Researcher: The target is an acyl carrier protein from the Bacteroidota/Chlorobiota group.

Target sequence: MLNSVNQQVIDFTAAYTGTSPGAIDDSTTLVSLGIVTREDCVEYIIELEDSFNLTYEEGDANGIETVGNATALIEKKLGGPAS

Starting antibody Fv, with heavy (HC) and light (LC) chains each numbered sequentially: VH: EVKLHQSGAELVNPGASVKISCKAPGYTFPIYRAEWVKQRPGHGLEWIGEILRFLGKINYNEKFKDKATFTADTSSNTAYMQLSSLTSDDSAVYYCAKGRRMYWGQGTTVTVSS VL: DIELTQSPSSMYASLGERVTITCKASQDVKKQLNWFQQKPGKSPKTLIYHANYLMDGVPSRFSGSGSGQDYSLIISSLEFEDMGIYYCLQRGFDTSTFGGGTKLELK

Modelled complex:
Amino acid sequence: MLNSVNQQVIDFTAAYTGTSPGAIDDSTTLVSLGIVTREDCVEYIIELEDSFNLTYEEGDANGIETVGNATALIEKKLGGPAS
Amino acid sequence: EVKLHQSGAELVNPGASVKISCKAPGYTFPIYRAEWVKQRPGHGLEWIGEILRFLGKINYNEKFKDKATFTADTSSNTAYMQLSSLTSDDSAVYYCAKGRRMYWGQGTTVTVSS
Amino acid sequence: DIELTQSPSSMYASLGERVTITCKASQDVKKQLNWFQQKPGKSPKTLIYHANYLMDGVPSRFSGSGSGQDYSLIISSLEFEDMGIYYCLQRGFDTSTFGGGTKLELK
């Protein structure tokens, strides 16, 4: 509630990977955190979406290379710009 | 293989309450989502509800909203379900599961004496 | 409320046979459907999540398919250890619903 979606994604990612939250920002690559394969990324996104009560959909993990990309995905799925 | 450990069997009087614990090993990803499931002898699986700790949200099957209460403690990697005002209809095996994909605990048998 | 109808409720099959169990939802659950196996006296075990993703350690003879309201669990070549009860669970809404189960017995 007090934290932005970005900070919440950072906190989740830190817990998921055993990394300090202070060592993670938007430009941090998933590969640098040990999330290397396509399957690793799909699993990470499933668990991330799970923690936000979101439903994983085919293709959600596509193009997710950084923590910033993951934040953008979560923001979009939480009801981002309806335009 | 993730192994969740649930608290032991309970034999209780009608009207009592019980609290079932569900603990994940310390080397596993913390329980951010816990699922609770009921199975009466000779019956199928019945979803009780879930706690989504990260969002602070709890979803109950309407049938159980006045029966079950969920809590979780990430520091001990433990989720809890309390069942209140027990009747013989509450005699069942209760399972916890971790996450949306559901890694299951071994089950806790609750027997409510007649 | 979302209803899941599993078919058949029970069946007999021979070793090596291809087995198909179906789960029909009363509404579109958008592939948010899990499959579980439960052997007598044991807790359930997740086989499939998100309609067609296999859990780690589950034999490749198991697969899932479907979308919308119609889903299937397939065992390509039945083995003795596959006997038990199979359940589907929809997770497409705030409340989840199990199917009634399918008992699979060796003929």

Modeller: All structures and outcomes here are computed predictions, plausible but unconfirmed by measurement.

Researcher: What happens in the first trial, HC F54Y + LC Y49R?

Modeller: The variant is predicted to bind worse, so the starting Fv remains the working design. CDR-H2 gains a hydroxyl and a framework aromatic becomes positively charged, but neither design can be placed reliably on the target, so contacts offer no explanation.

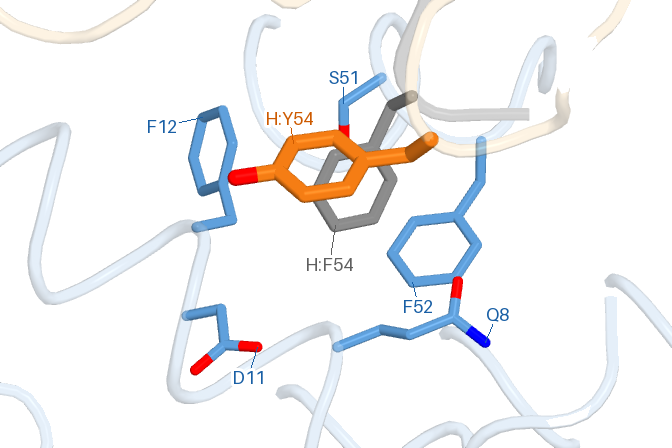
HC F54Y, with the old side chain gray, the new one orange, and target Q8, D11, F12, S51 and F52 blue. Each close-up shows one of several predicted models, with close polar atoms joined by dashes; a bond that most other predictions lack is treated as absent in the text.

Researcher: What about HC L52R?

Modeller: This is predicted to bind far better and becomes the working design. A definite pose emerges, with the CDR-H2 arginine forming a salt bridge to target D50. That charge pairing, impossible for leucine, probably anchors the antibody on this acidic surface.

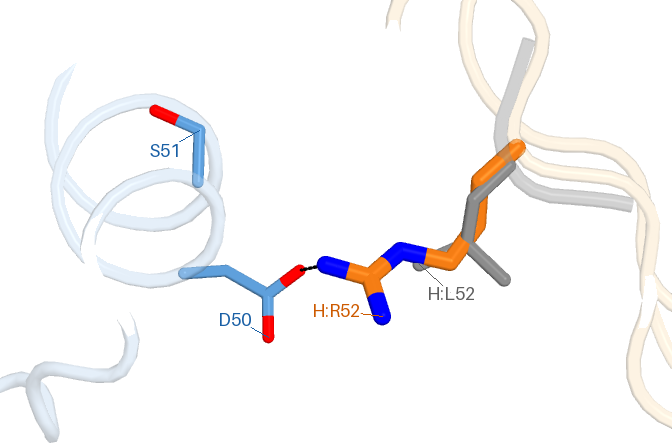
HC L52R beside target D50 and S51, with the old binder laid onto the new pose.

Researcher: And HC G99M?

Modeller: It is predicted to bind far worse, so glycine stays. This CDR-H3 glycine only grazes target E43 and E47, and with methionine there is no longer a dependable pose. There may be no room for a long, nonpolar side chain beside that acidic helix.

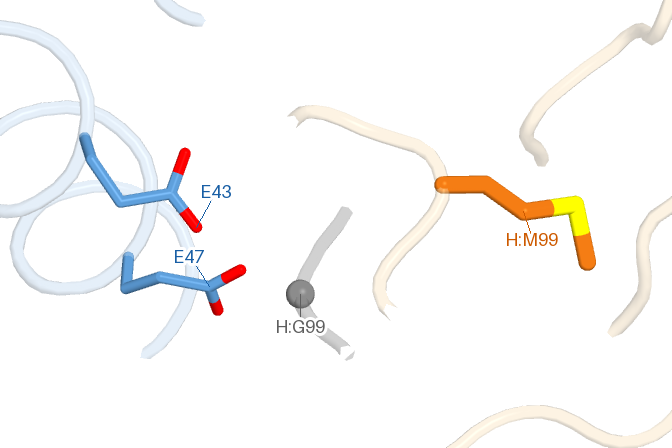
HC G99M near target E43 and E47, with the variant laid onto the earlier pose.

Researcher: How does HC R101Y + LC F93N fare?

Modeller: The pair is predicted to bind far worse and is dropped. HC R101 in CDR-H3 forms salt bridges with target E39 and E43, whereas tyrosine holds no lasting contact. In CDR-L3, LC F93 rests against target D50 and N53, while asparagine hydrogen-bonds to D50. The pose shifts too. Losing the charge pairs is a plausible cause, though the two substitutions cannot be separated.

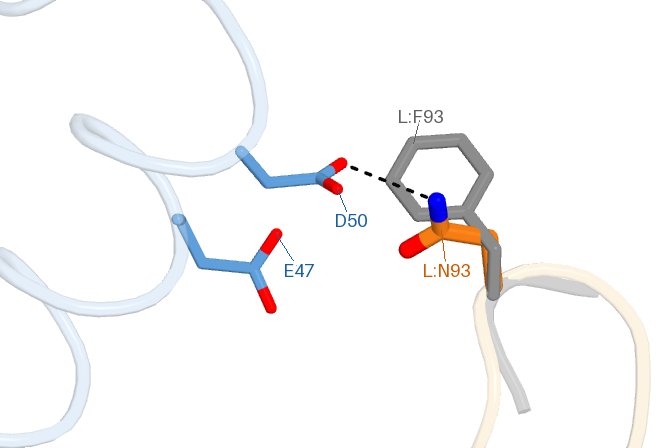
LC F93N with target E47 and D50, the old binder superimposed on the new pose.

Researcher: What comes of HC P30L + HC F54K?

Modeller: Predicted binding is about the same, and the working design stands. HC P30 in CDR-H1 touches target T17 and G18, which leucine does not. HC F54 lies against target D11, F12 and A15, while lysine hydrogen-bonds to target S51. In the shifted pose, new contacts such as HC I31 against target F12 may offset the losses.

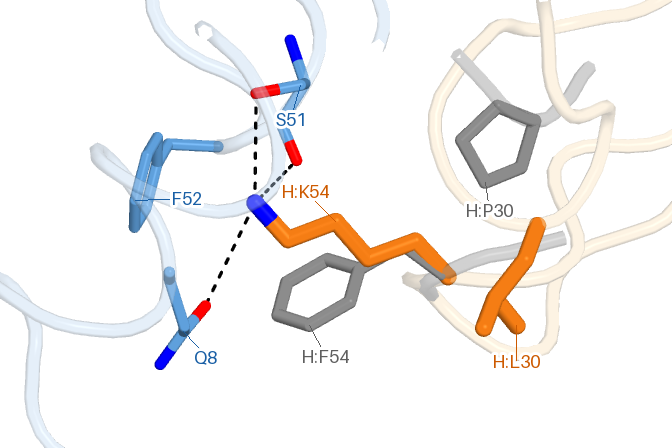
HC P30L + HC F54K with target Q8, S51 and F52, the old binder laid onto the new pose.

Researcher: And HC Y32F + HC F54V?

Modeller: Together they are predicted to bind worse and are set aside. In CDR-H1, HC position 32 loses its hydrogen bond to target E43 but adds contact with target F12. Valine at HC 54 keeps only target A15, perhaps being too short to cover that patch.

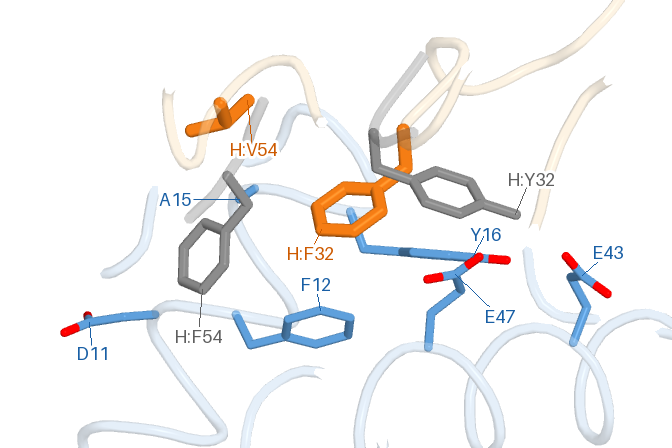
HC Y32F + HC F54V among target D11, F12, A15, Y16, E43 and E47.

Researcher: What about HC T28S + HC Y32F?

Modeller: This combination is predicted to bind better, and both substitutions enter the working design. Neither residue at HC 28 steadily touches the target. HC F32 gives up the hydrogen bond to target E43, keeps Y16 and E47, and adds F12 and A15. A ring without the hydroxyl may suit this largely nonpolar patch, although the serine could contribute indirectly.

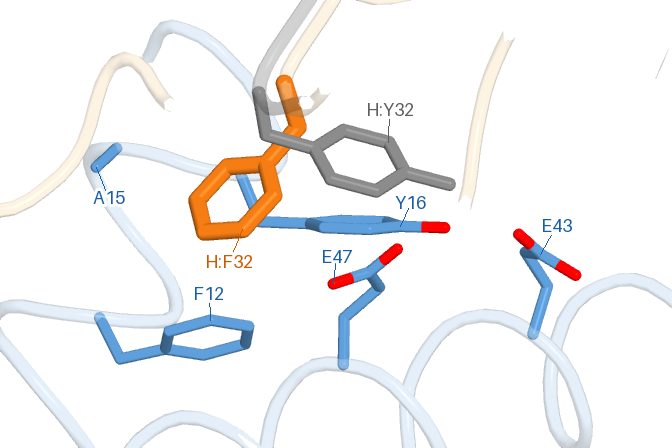
HC Y32F with target F12, A15, Y16, E43 and E47.

Researcher: What does HC I31F + LC H50Y do?

Modeller: It is predicted to bind about equally well and is not kept. HC F31 reaches target D11, F12 and A15, where isoleucine has no stable contact. In CDR-L2, LC position 50 stays against target Y56, but its hydrogen bond moves from that residue's backbone to the backbone of E58. The pose shifts and HC F29 loses contacts, possibly cancelling the gains.

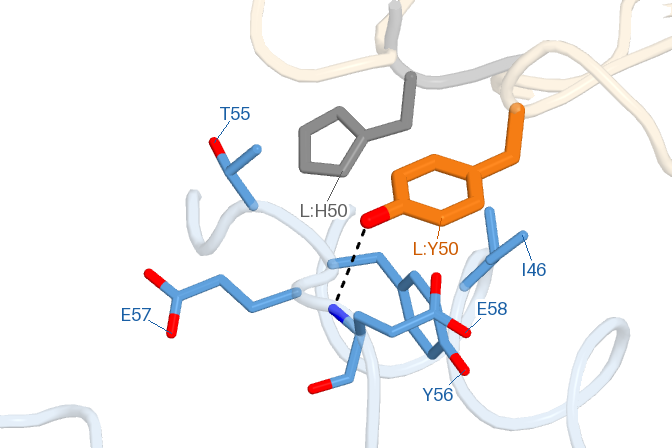
LC H50Y beside target I46, T55, Y56, E57 and E58.

Researcher: How about HC A34I + LC N52S?

Modeller: That variant is predicted to bind worse and is discarded. Neither position, in CDR-H1 and CDR-L2 respectively, engages the target steadily before or after, so the effect is presumably indirect. HC F29 leaves target Y16, T17 and G34, while HC I31 picks up target F12 and Y16.

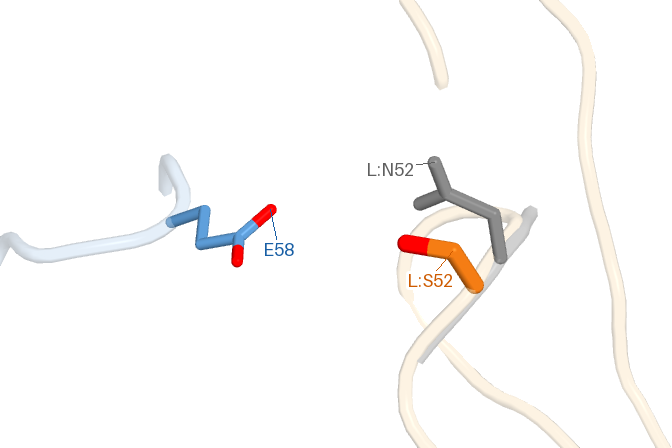
LC N52S with target E58.

Researcher: And the trial of HC F29Q + LC F93H?

Modeller: Predicted binding is far worse, so both phenylalanines stay. HC F29 in CDR-H1 nestles among target Y16, T17, L33, G34 and I35, of which glutamine retains only Y16. Histidine at LC 93 lets go of target D50, N53 and L54. Both sites seem to favor a hydrophobic ring, but their shares of the loss are unknown.

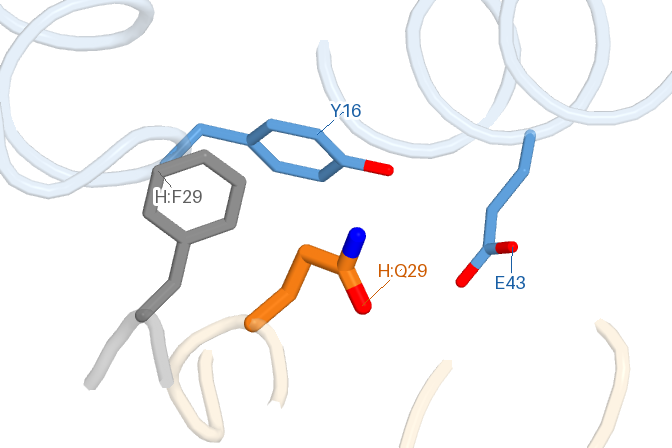
HC F29Q near target Y16 and E43, with the old binder overlaid on the new pose.

Researcher: What happens with HC F29W + LC Y49R?

Modeller: It is predicted to bind far worse and is not adopted. In the working design, HC F29 occupies its niche by target Y16, and LC Y49 meets target I46 and Y56. The variant has no reliable pose, so crowding by tryptophan or a poor fit for arginine can only be guessed at.

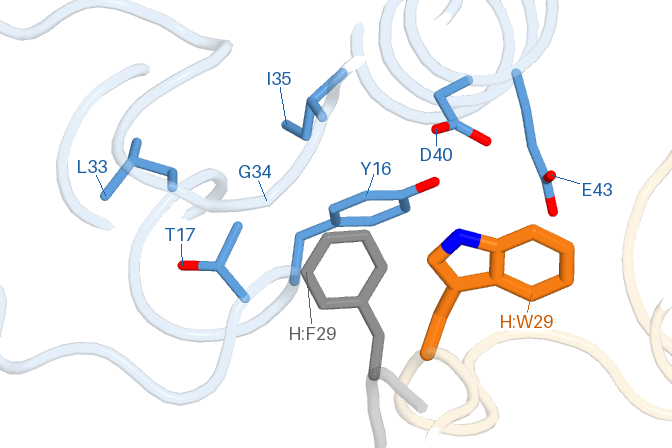
HC F29W with target Y16, T17, L33, G34, I35, D40 and E43.

Researcher: And HC F54L alone?

Modeller: With leucine, the antibody is predicted to bind worse, so phenylalanine remains. The ring here touches target D11, F12 and S51, whereas leucine meets F12, A15 and Y16. Meanwhile HC F32 loses target F12 and A15. Hydrophobicity alone seems insufficient, and the flat ring may share this patch more comfortably with its neighbor.

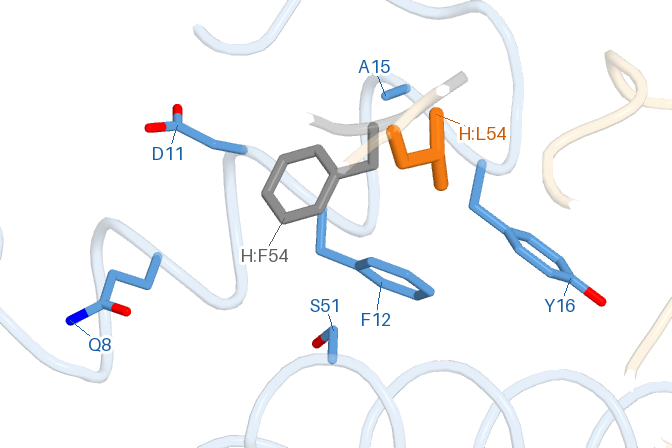
HC F54L among target Q8, D11, F12, A15, Y16 and S51.

Researcher: What about HC R52Q + LC Y49K?

Modeller: This pair is predicted to bind far worse, leaving the working design unchanged. Glutamine loses the salt bridge to target D50. Lysine forms one with target E43 but gives up the tyrosine's contacts with target I46 and Y56. Given the effect of HC L52R alone, losing that arginine probably accounts for much of the decline.

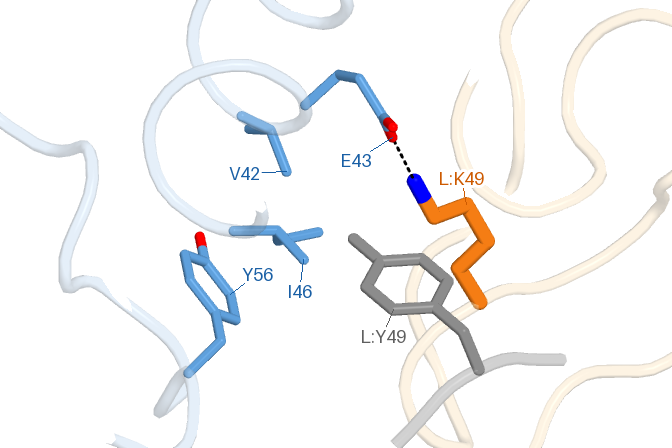
LC Y49K beside target V42, E43, I46 and Y56.

Researcher: How does HC I31F + LC Y49W turn out?

Modeller: It is predicted to bind better, and both substitutions are carried forward. HC position 31 has no persistent target contact either way. At LC 49, tryptophan lies along target E39 and E43 instead of I46 and Y56. Salt bridges also appear from HC R100 to target E47 and from HC R101 to target D40. The larger ring may help seat CDR-H3 against these acids, though no trial isolates it.

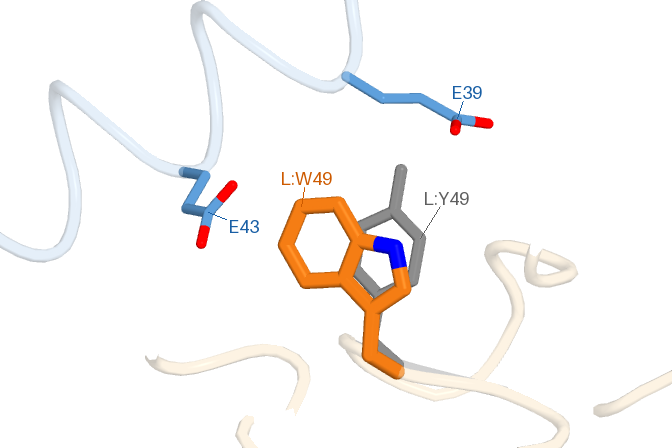
LC Y49W with target E39 and E43, the old binder laid onto the new pose.

Researcher: What does LC Q32K do?

Modeller: The result is predicted to bind worse, so glutamine stays. This CDR-L1 residue trades contact with target I46 for a salt bridge to target D50. The pose shifts, and HC R52 loses its own bridge to that aspartate while HC R100 gains one. The added charge may disrupt a more favorable arrangement.

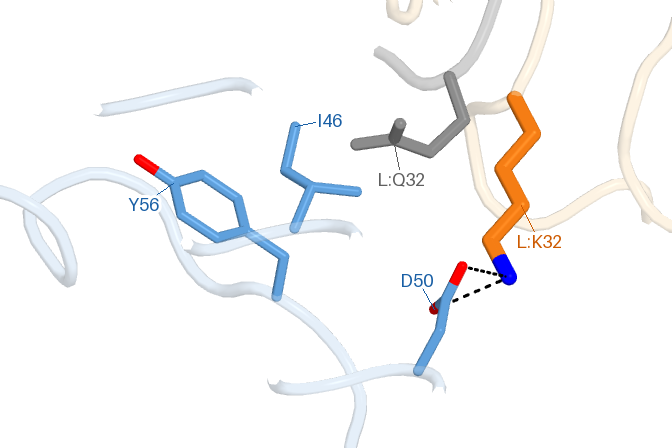
LC Q32K near target I46, D50 and Y56.

Researcher: And HC F54R + LC Q32K?

Modeller: This too is predicted to bind worse and is dropped. Lysine again swaps target I46 for D50. Arginine at HC 54 touches target A15 and G18, abandoning D11, F12 and S51. As the pose moves, HC R53 loses its hydrogen bond to the backbone of target A15. Since LC Q32K is unfavorable alone, the arginine's share is unclear.

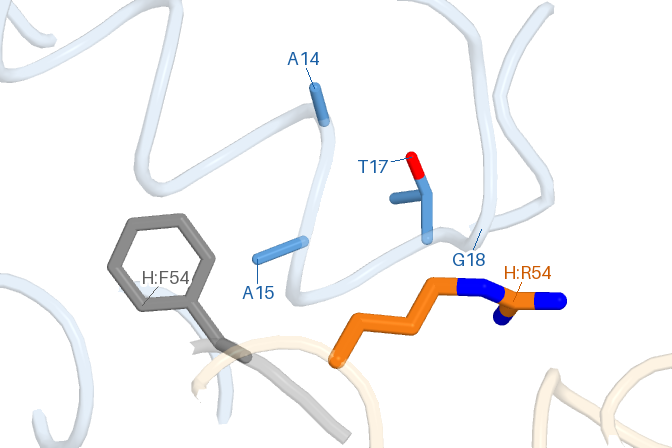
HC F54R with target A14, A15, T17 and G18, the old binder superimposed on the new pose.

Researcher: What comes of HC P30I + HC K57L?

Modeller: The variant is predicted to bind worse and is not retained. Isoleucine loses the proline's contacts with target T17 and G18, while leucine in CDR-H2 settles against target N53, which lysine only brushes. The pose shifts, and HC R33 loses its salt bridge to target E47. Proline may help shape CDR-H1, although the earlier neutral pair containing HC P30L suggests its loss can be offset.

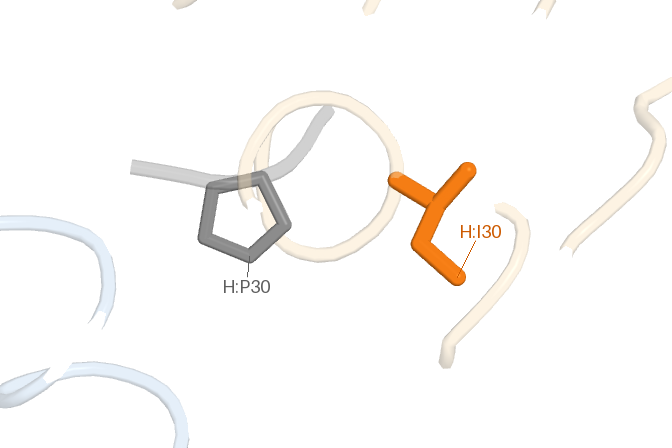
HC P30I, with the old binder laid onto the new pose and no target residue close enough to draw.

Researcher: Which design is best overall?

Modeller: The one carrying HC T28S + HC I31F + HC Y32F + HC L52R + LC Y49W. It is predicted to bind far better than the start, with a confidently modelled interface.

Its sequence: VH: EVKLHQSGAELVNPGASVKISCKAPGYSFPFFRAEWVKQRPGHGLEWIGEIRRFLGKINYNEKFKDKATFTADTSSNTAYMQLSSLTSDDSAVYYCAKGRRMYWGQGTTVTVSS VL: DIELTQSPSSMYASLGERVTITCKASQDVKKQLNWFQQKPGKSPKTLIWHANYLMDGVPSRFSGSGSGQDYSLIISSLEFEDMGIYYCLQRGFDTSTFGGGTKLELK

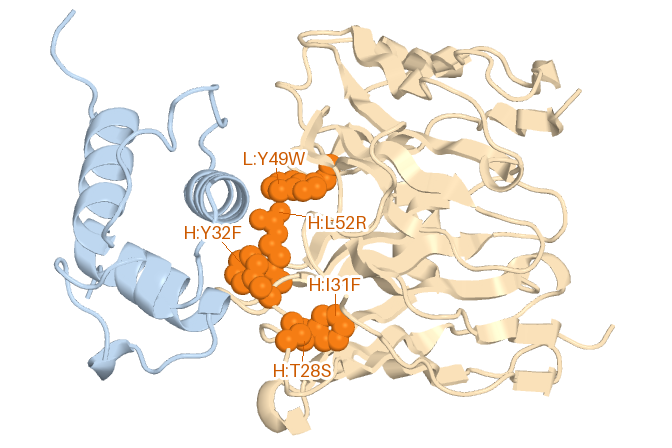
The whole final complex, with the target pale blue, the binder pale orange, and side chains that differ from the start as orange spheres.

Researcher: What does this target want from a binder?

Modeller: The predictions favor arginines facing its acidic helix. HC R52 pairs with target D50, the clearest gain from a single substitution. HC R33 bridges to target E47 and D50, HC R100 to target E47, and HC R101 to target D40 and E43. On the following target loop, E57 pairs with LC K30.

Around those charges, they favor aromatic rings. HC F29 meets target Y16 and G34, HC F32 and HC F54 cover the patch formed by target F12, A15 and Y16, and LC F93 rests on target D50, N53 and L54. LC W49 lies along target E39 and E43, showing that a framework position can join the interface.

They argue against bulk at HC G99, smaller aliphatic residues at HC F54, and a lysine at LC 32 that appears to compete for target D50. Replacing HC F29, HC R52, HC R101 or LC F93 also looks risky, though that evidence comes from paired substitutions. A new salt bridge seems to improve predicted binding only when it fits with the contacts already in place.